A tyrosine sits amid the phenylalanines and small nonpolar residues of a largely helical site on the target, a DUF7704 domain-containing protein from saccharomyceta. The starting design, a 64-residue minibinder, laid two helices against this site. Every structure and outcome described here, and so every statement about binding, came from computation rather than measurement.

Target sequence (possibly one domain of the protein): MANGKISELPFLYRFVFLYFEPAAAFIGSLLLHFDPQQFLTTMSPGLKYSALHQVVYDNLGATYVLFAFNEAILLRSTNDLRVWKTLLCGILLCDAIHLYASWGALGGDIFWNPLMWRWEDGVNLGSLWLQAFLRVAFIYDVGFPNPRGKSKSV

Starting binder: GLSPSEKKFTYPFLVSLGRFVASVLIKKGKPGVAPKVYKLFLLFVRFLFFLEDEEDEEEAEEEQ

The two are predicted to dock like this:
Amino acid sequence: MANGKISELPFLYRFVFLYFEPAAAFIGSLLLHFDPQQFLTTMSPGLKYSALHQVVYDNLGATYVLFAFNEAILLRSTNDLRVWKTLLCGILLCDAIHLYASWGALGGDIFWNPLMWRWEDGVNLGSLWLQAFLRVAFIYDVGFPNPRGKSKSV
Amino acid sequence: GLSPSEKKFTYPFLVSLGRFVASVLIKKGKPGVAPKVYKLFLLFVRFLFFLEDEEDEEEAEEEQ
Repeated sequence: MANGKISELPFLYRFVFLYFEPAAAFIGSLLLHFDPQQFLTTMSPGLKYSALHQVVYDNLGATYVLFAFNEAILLRSTNDLRVWKTLLCGILLCDAIHLYASWGALGGDIFWNPLMWRWEDGVNLGSLWLQAFLRVAFIYDVGFPNPRGKSKSV
Repeated sequence: GLSPSEKKFTYPFLVSLGRFVASVLIKKGKPGVAPKVYKLFLLFVRFLFFLEDEEDEEEAEEEQ
């Protein structure tokens, strides 16, 4: 793909993937440890904190820390768009699993009807959909300043 | 690489995000937790900008 073009990409991509998402994931890991009830409430109104499950909350937080460091560090270590797109595809799989889990937790009547969303659902589901959309946009070179080699030949 | 103007936007935005989270924790009656969460978050933000500074130094060395 267009190697050596990362610094020429729109600020939105660089801000979201290198700063916002790592920061938000790190906050999520901190909440899972220090205020897990708030984190559970953002997933579903019926989820209650249980001290017996703290190890599960902390293990999920560990994966959030891994995500934050991989996104912040791995993407900075390369100018190869193939590596960026590969990582973003993997995160899209994670997004899809999170959305499927949210569908199970909220039920289809709420999940598919934004007019029924709590503000927590707006933050949780809205961010998941927006981030997934932004990853797809990146994979398809949306907003790239010079999509050389991407002139449509299909 | 962020430009200087992009850094001037990004750093305060992340600090504000941390302050917002801390204020939510205080409002939920967890004032002892809020400072710890905020300090750990700011440490992570400083780590992100340490990585940015490393990139700037590498680019300067390569241009020599």

That tyrosine, target Y19, was approached by both binder helices. Each step made one or more substitutions in the incumbent, the best design up to that point, and was judged against it.

## Step 1: F9→I + L14→W

F9→I + L14→W was computed to be strongly unfavorable. In the first helix, binder F9 had rested against target F11 and F15, whereas the shorter isoleucine found no steady partner. Tryptophan at position 14 kept the leucine's contact with target Y19 and also reached F15, F20 and A23. Nearby contacts shifted: binder L2 engaged the target more, while binder T10 let go of target Y19 and binder F41 of target A23. Either the lost aromatic ring or crowding by tryptophan could have been responsible.

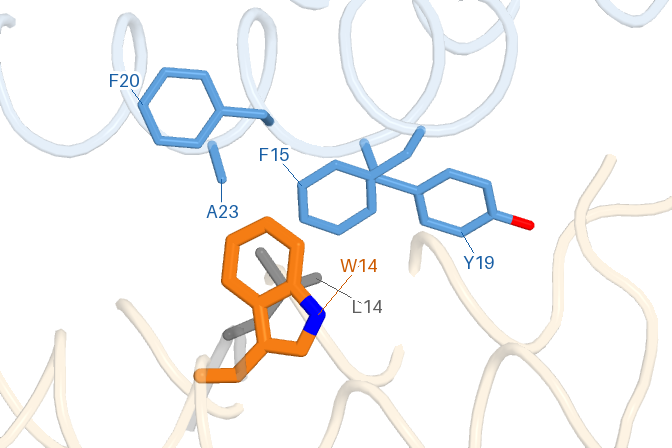
L14→W beside target F15, Y19, F20 and A23, with the old side chain in gray, the new one in orange and target residues in blue. Only one of the repeated predictions is pictured each time, with dashes for its possible hydrogen bonds; the discussion ignores those that don't recur across predictions.

## Step 2: E6→I

The prediction for E6→I was unfavorable. Near the start of the first helix, the glutamate had touched target F11 and formed a salt bridge with target R14. Isoleucine lay against F11, R14 and Y19 but could not pair with the arginine's charge, and binder L2 lost its hold on target F11 and Y19. The added nonpolar contact apparently did not repay those losses.

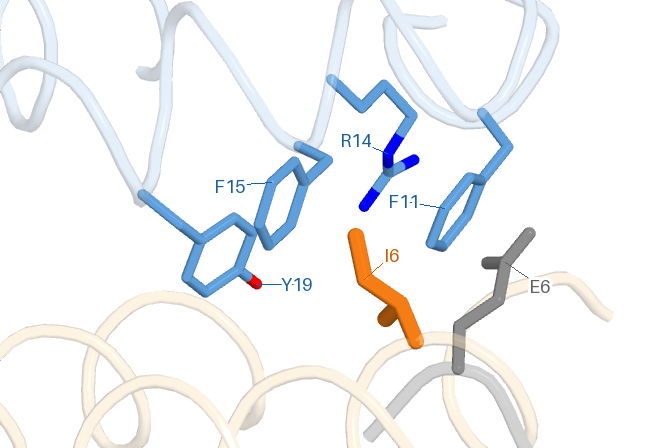
E6→I with target F11, R14, F15 and Y19.

## Step 3: F9→H + F44→Y

F9→H + F44→Y came out as strongly unfavorable in the computation. Binder F9 had met target F11 and F15, and binder F44, in the second helix, had covered target P22, A23, F26 and F69. The variant could not be placed reliably on the target, so there were no new contacts to read. Both substitutions brought polar atoms into nonpolar patches, a plausible cost, but their shares could not be separated.

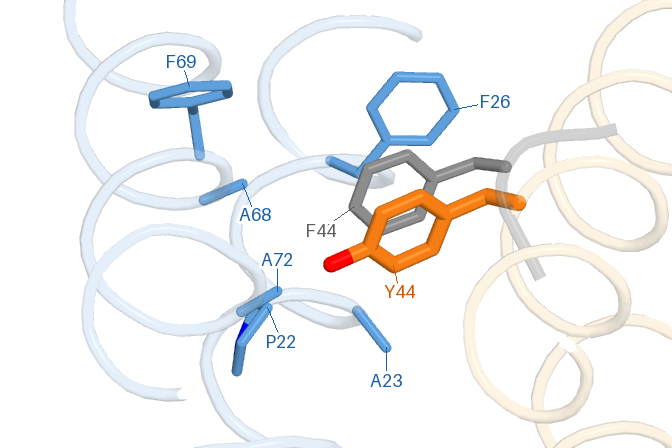
F44→Y with target P22, A23, F26, A68, F69 and A72.

## Step 4: L17→M

L17→M was computed to be favorable. From the first helix, leucine had reached only target I27; methionine kept that contact and extended to F20, A23 and A24. Alanines leave shallow hollows on a helix surface, and a long, flexible, unbranched side chain probably settled into them better than leucine could. The variant became the incumbent.

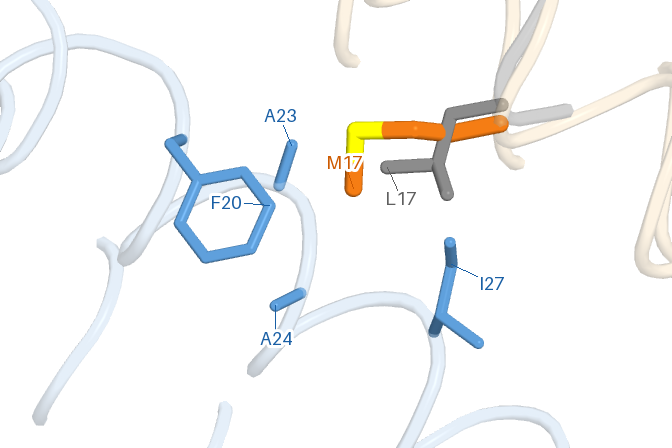
L17→M with target F20, A23, A24 and I27.

## Step 5: L48→G

The computation judged L48→G unfavorable. The leucine, in the second helix, had leaned on target Y19. Glycine gave up that contact and instead made a backbone hydrogen bond to target R76. Removing the side chain likely left the tyrosine less covered, and glycine also tends to weaken helices.

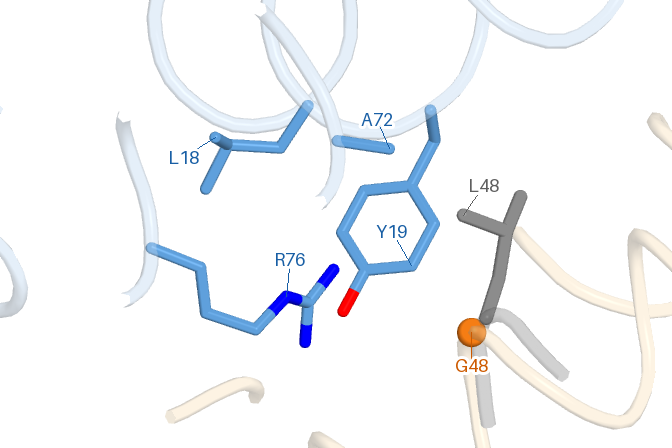
L48→G with target L18, Y19, A72 and R76.

## Step 6: E52→A

For E52→A, the computed effect was favorable. The glutamate, a turn beyond binder L48, had been hydrogen bonded to target Y19, and alanine replaced that bond with a nonpolar contact to the same residue. Binder E59 gained a hydrogen bond to target S7, while binder F49 lost touch with target Y19.

Holding a charged group at an interface means stripping away some of its water, and the hydrogen bond may not have covered that cost. Alanine also suits a helix well. The new incumbent carried L17→M + E52→A.

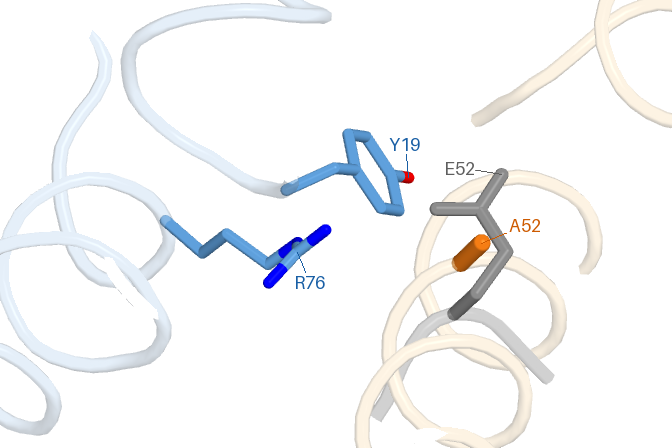
E52→A with target Y19 and R76.

## Step 7: V33→I

V33→I was computed to be neutral. At the start of the second helix, valine and isoleucine both touched target F34, so the extra carbon found no new partner. Binder A52 lost its contact with target Y19, with no evident effect on the outcome. The incumbent stayed.

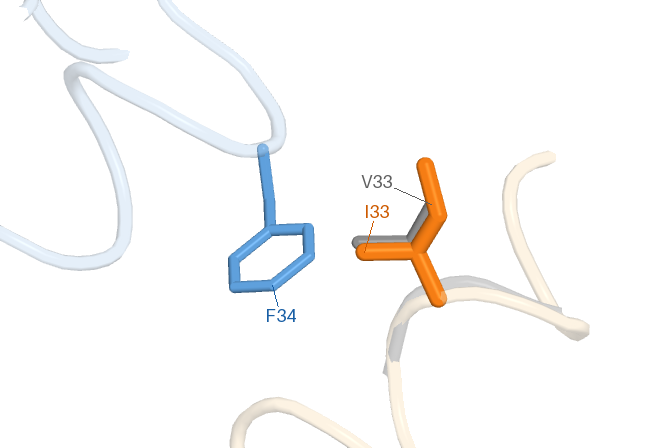
V33→I with target F34.

## Step 8: E55→D

E55→D made no appreciable difference to the prediction. Late in the second helix, the glutamate had both lain along target R76 and formed a salt bridge with it. The shorter aspartate kept only the salt bridge, which suggested that charge mattered more here than length. It was not carried forward from this step.

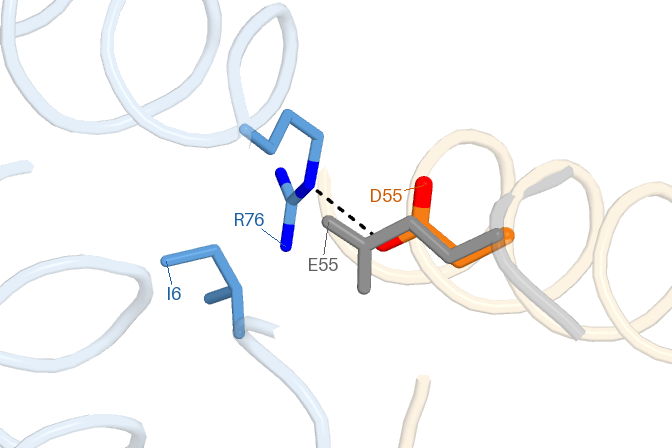
E55→D with target I6 and R76.

## Step 9: F41→Y + E55→D

The pair F41→Y + E55→D was also computed to be neutral. Tyrosine in the second helix met target A23 and I27, just as phenylalanine had, and aspartate again retained the salt bridge to target R76 without the glutamate's broader contact. With the main partners preserved, the variant matched the incumbent but did not replace it.

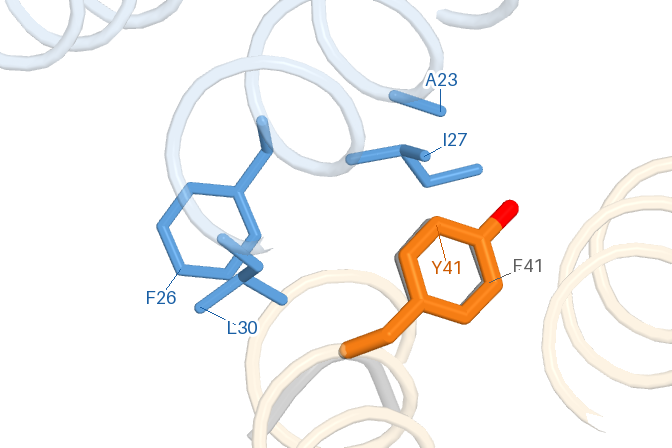
F41→Y with target A23, F26, I27 and L30.

## Step 10: E61→A

E61→A left the computed outcome essentially unchanged. Position 61 lay near the binder's C-terminus, and neither side chain made steady contact with the target. Removing a charge so far from the site seemed to matter little, and the glutamate was kept.

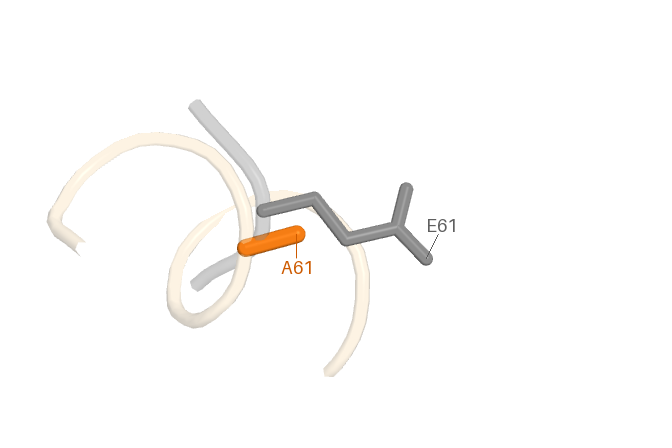
E61→A, with no target residue close enough to be drawn.

## Step 11: F44→Y

On its own, F44→Y was computed to be unfavorable. Tyrosine touched the same target residues as the incumbent's phenylalanine, P22, A23 and F26, so the contacts did not explain the result. One possibility was that its hydroxyl sat in nonpolar surroundings without a hydrogen-bonding partner. This substitution may therefore have contributed to the larger setback in step 3.

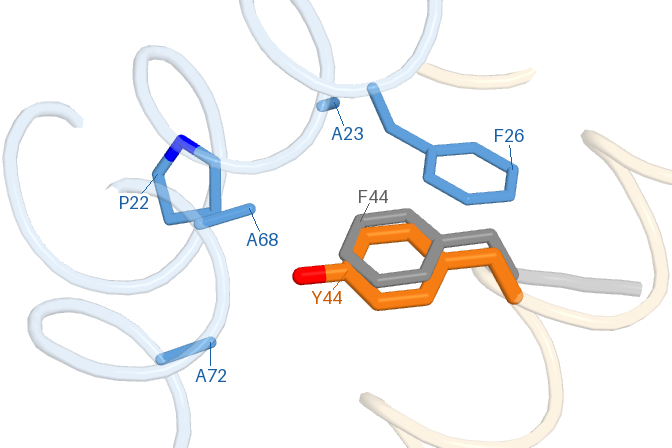
F44→Y with target P22, A23, F26, A68 and A72.

## Step 12: P35→E + E55→D

P35→E + E55→D was favorable by computation. Position 35, early in the binder's second helix, had no steady target contact as either proline or glutamate. Aspartate 55 both lay against target R76 and formed the salt bridge, as glutamate had. Elsewhere, binder V21 gained target L31, and target I27 exchanged its contact with binder M17 for one with binder V37.

Because E55→D alone had been neutral, the gain presumably needed P35→E, by itself or in combination. Replacing proline may have let the helix sit differently, although that substitution was never tried alone. Both joined L17→M + E52→A in the incumbent.

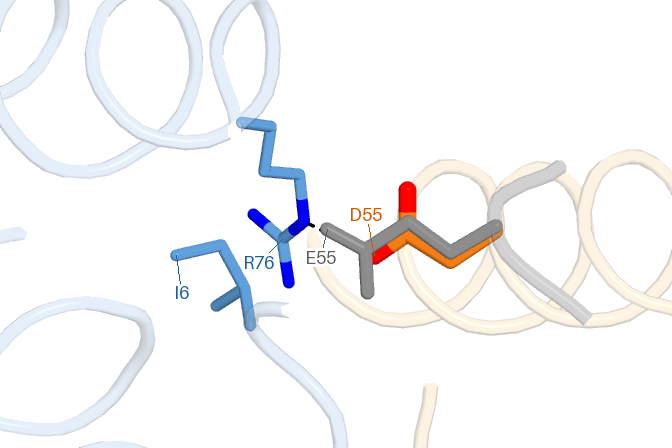
E55→D with target I6 and R76.

## Step 13: F41→Y

In this background, F41→Y was computed to be neither favorable nor unfavorable. Either ring contacted target A23 and I27, and I27 traded binder V37 for binder M17. Unlike position 44, position 41 appeared to have room for a hydroxyl but no use for it. Phenylalanine remained.

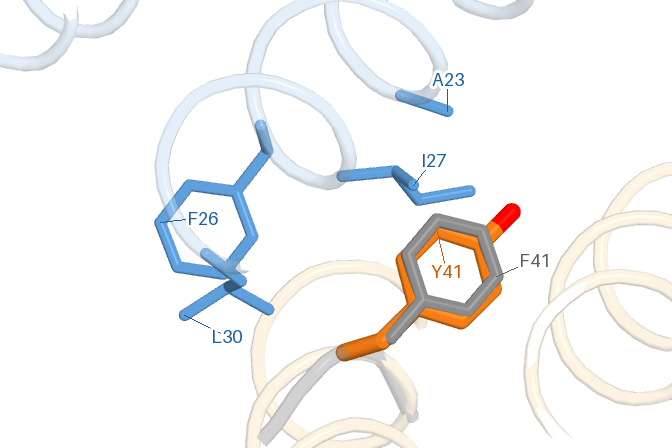
F41→Y with target A23, F26, I27 and L30.

## Step 14: V33→I

Tried in the newer incumbent, V33→I again gave a neutral prediction. Target F34 was the sole partner before and after. This edge of the site seemed equally content with either branched nonpolar side chain, and valine stayed.

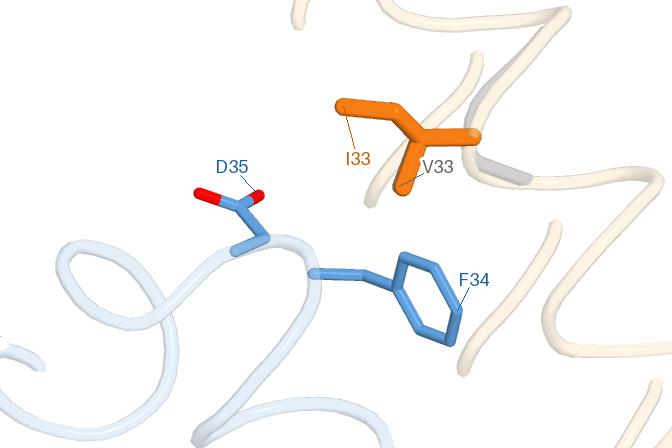
V33→I with target F34 and D35.

## Step 15: E6→Y

E6→Y was computed to be unfavorable. Tyrosine touched target F11, R14 and Y19 and hydrogen bonded to the backbone of R14 and F15, but the glutamate's salt bridge to R14 was gone. Binder G1 lost its backbone hydrogen bond to target R14, binder L2 left target Y19, and binder V21 left target L31, although binder M17 and F49 regained contacts.

As with isoleucine in step 2, an uncharged replacement reached more of the target yet fared worse. The shared losses pointed to the charge pair and the seating of the binder's N-terminus as likely causes.

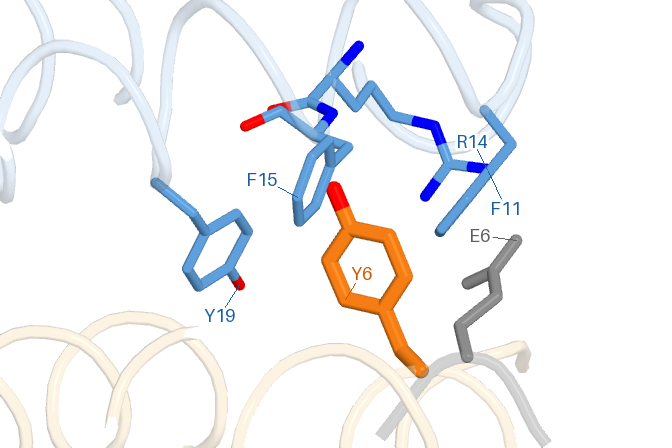
E6→Y with target F11, R14, F15 and Y19.

## Step 16: V21→I

The computed effect of V21→I was negligible. Valine, late in the first helix, had touched target I27 and L31, while isoleucine touched only I27. That target residue also regained binder M17 and lost binder V37. The extra bulk appeared merely to reshuffle nonpolar contacts, and the incumbent stood.

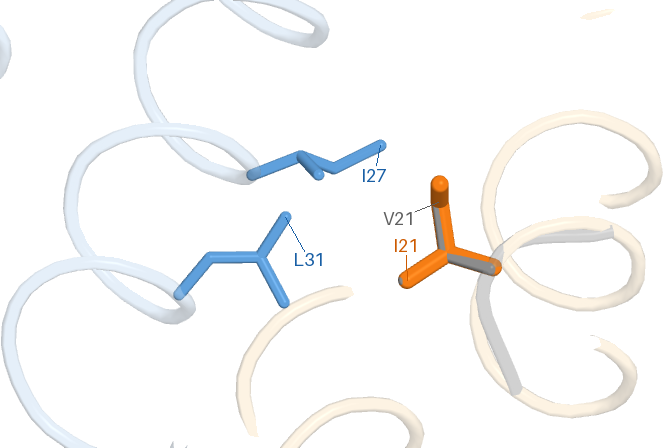
V21→I with target I27 and L31.

## Step 17: S5→E + F41→Y

S5→E + F41→Y proved neutral in the computation. Binder position 5, in the first helix, had no steady partner before or after. Tyrosine 41 preserved the contacts with target A23 and I27, and I27 again switched from binder V37 to M17. The result resembled F41→Y alone, so the added charge seemed to contribute little. Neither substitution was kept.

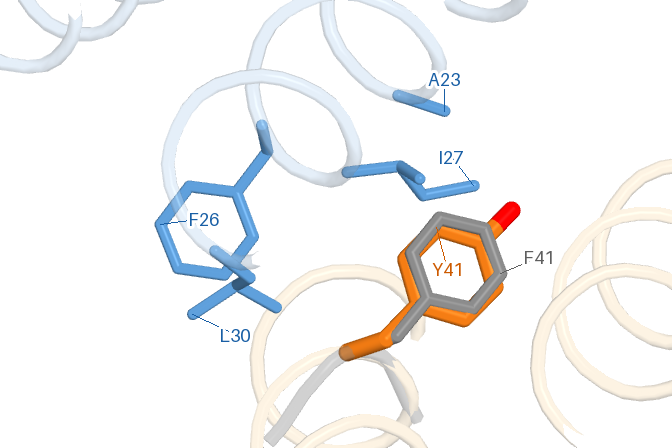
F41→Y with target A23, F26, I27 and L30.

## Step 18: L14→K

L14→K was computed to be strongly unfavorable. Leucine had sat against target Y19, and with lysine the prediction no longer settled on a trustworthy binding arrangement. The likely reason was that a charged group had been directed into an aromatic, nonpolar part of the site with nothing to balance it.

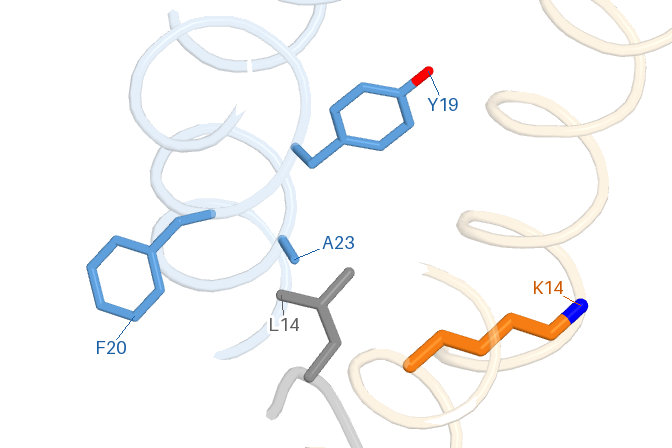
L14→K with target Y19, F20 and A23.

## Step 19: L14→P

The prediction for L14→P was likewise strongly unfavorable. Proline lost the leucine's contact with target Y19 and only grazed A23, while binder L51 came away from target A72. Lacking a backbone amide hydrogen, proline probably disturbed the first helix as well. Together with the lysine result, and less directly the tryptophan result, this suggested a position needing a medium-sized, nonpolar, helix-compatible residue.

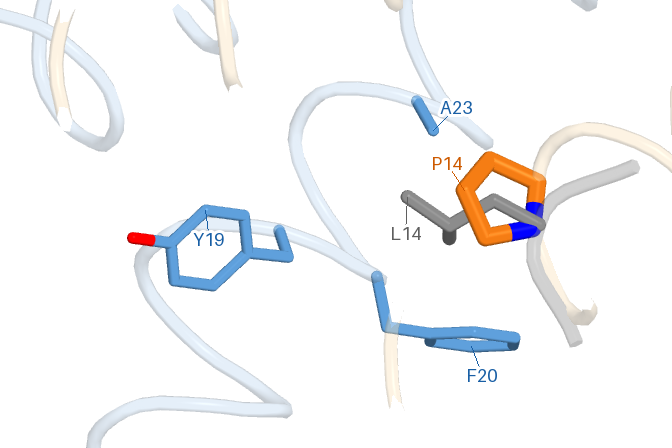
L14→P with target Y19, F20 and A23.

## What the target wanted from a binder

The best design overall was the incumbent from step 12, carrying L17→M + P35→E + E52→A + E55→D. It was computed to be far more favorable than the starting design, and its interface was predicted with confidence.

Final binder: GLSPSEKKFTYPFLVSMGRFVASVLIKKGKPGVAEKVYKLFLLFVRFLFFLADEDDEEEAEEEQ

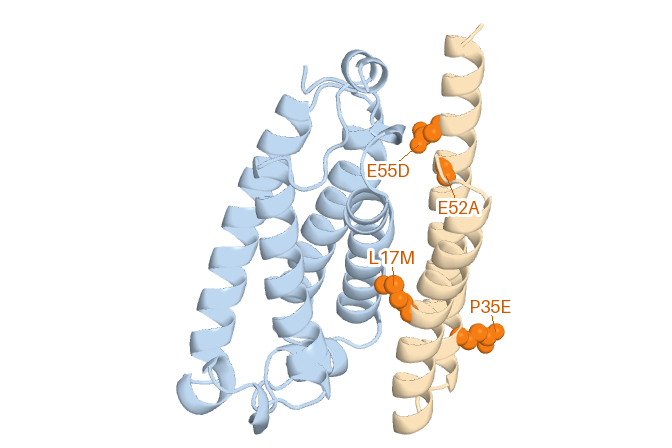
The whole final complex, with the target in pale blue, the binder in pale orange and the side chains that differ from the start as orange spheres.

The predictions favored nonpolar cover around target Y19, supplied by leucines at binder positions 14 and 48 and a small alanine at 52. They favored flexible methionine at 17 over target F20, A23 and A24, and phenylalanine at 44 against target P22, A23 and F26. Phenylalanine at 9, facing target F11 and F15, also appeared worth keeping, although it was only ever changed alongside another residue.

At the margins, the modelled interface paired acids with arginines: glutamate at binder 6 with target R14, and either glutamate or aspartate at 55 with target R76. Glutamate in place of proline at binder 35 was favored in combination with aspartate 55, despite making no steady contact. Binder positions 21, 33 and 41 tolerated conservative substitutions, and the changes at 5 and 61 mattered little.

The predictions argued against lysine or proline at binder 14, glycine at 48, a hydroxyl on the ring at 44, and trading the acid at 6 for uncharged bulk. Touching more of this target was not enough to improve predicted binding; the favored side chains matched the shape and polarity of the surface they faced.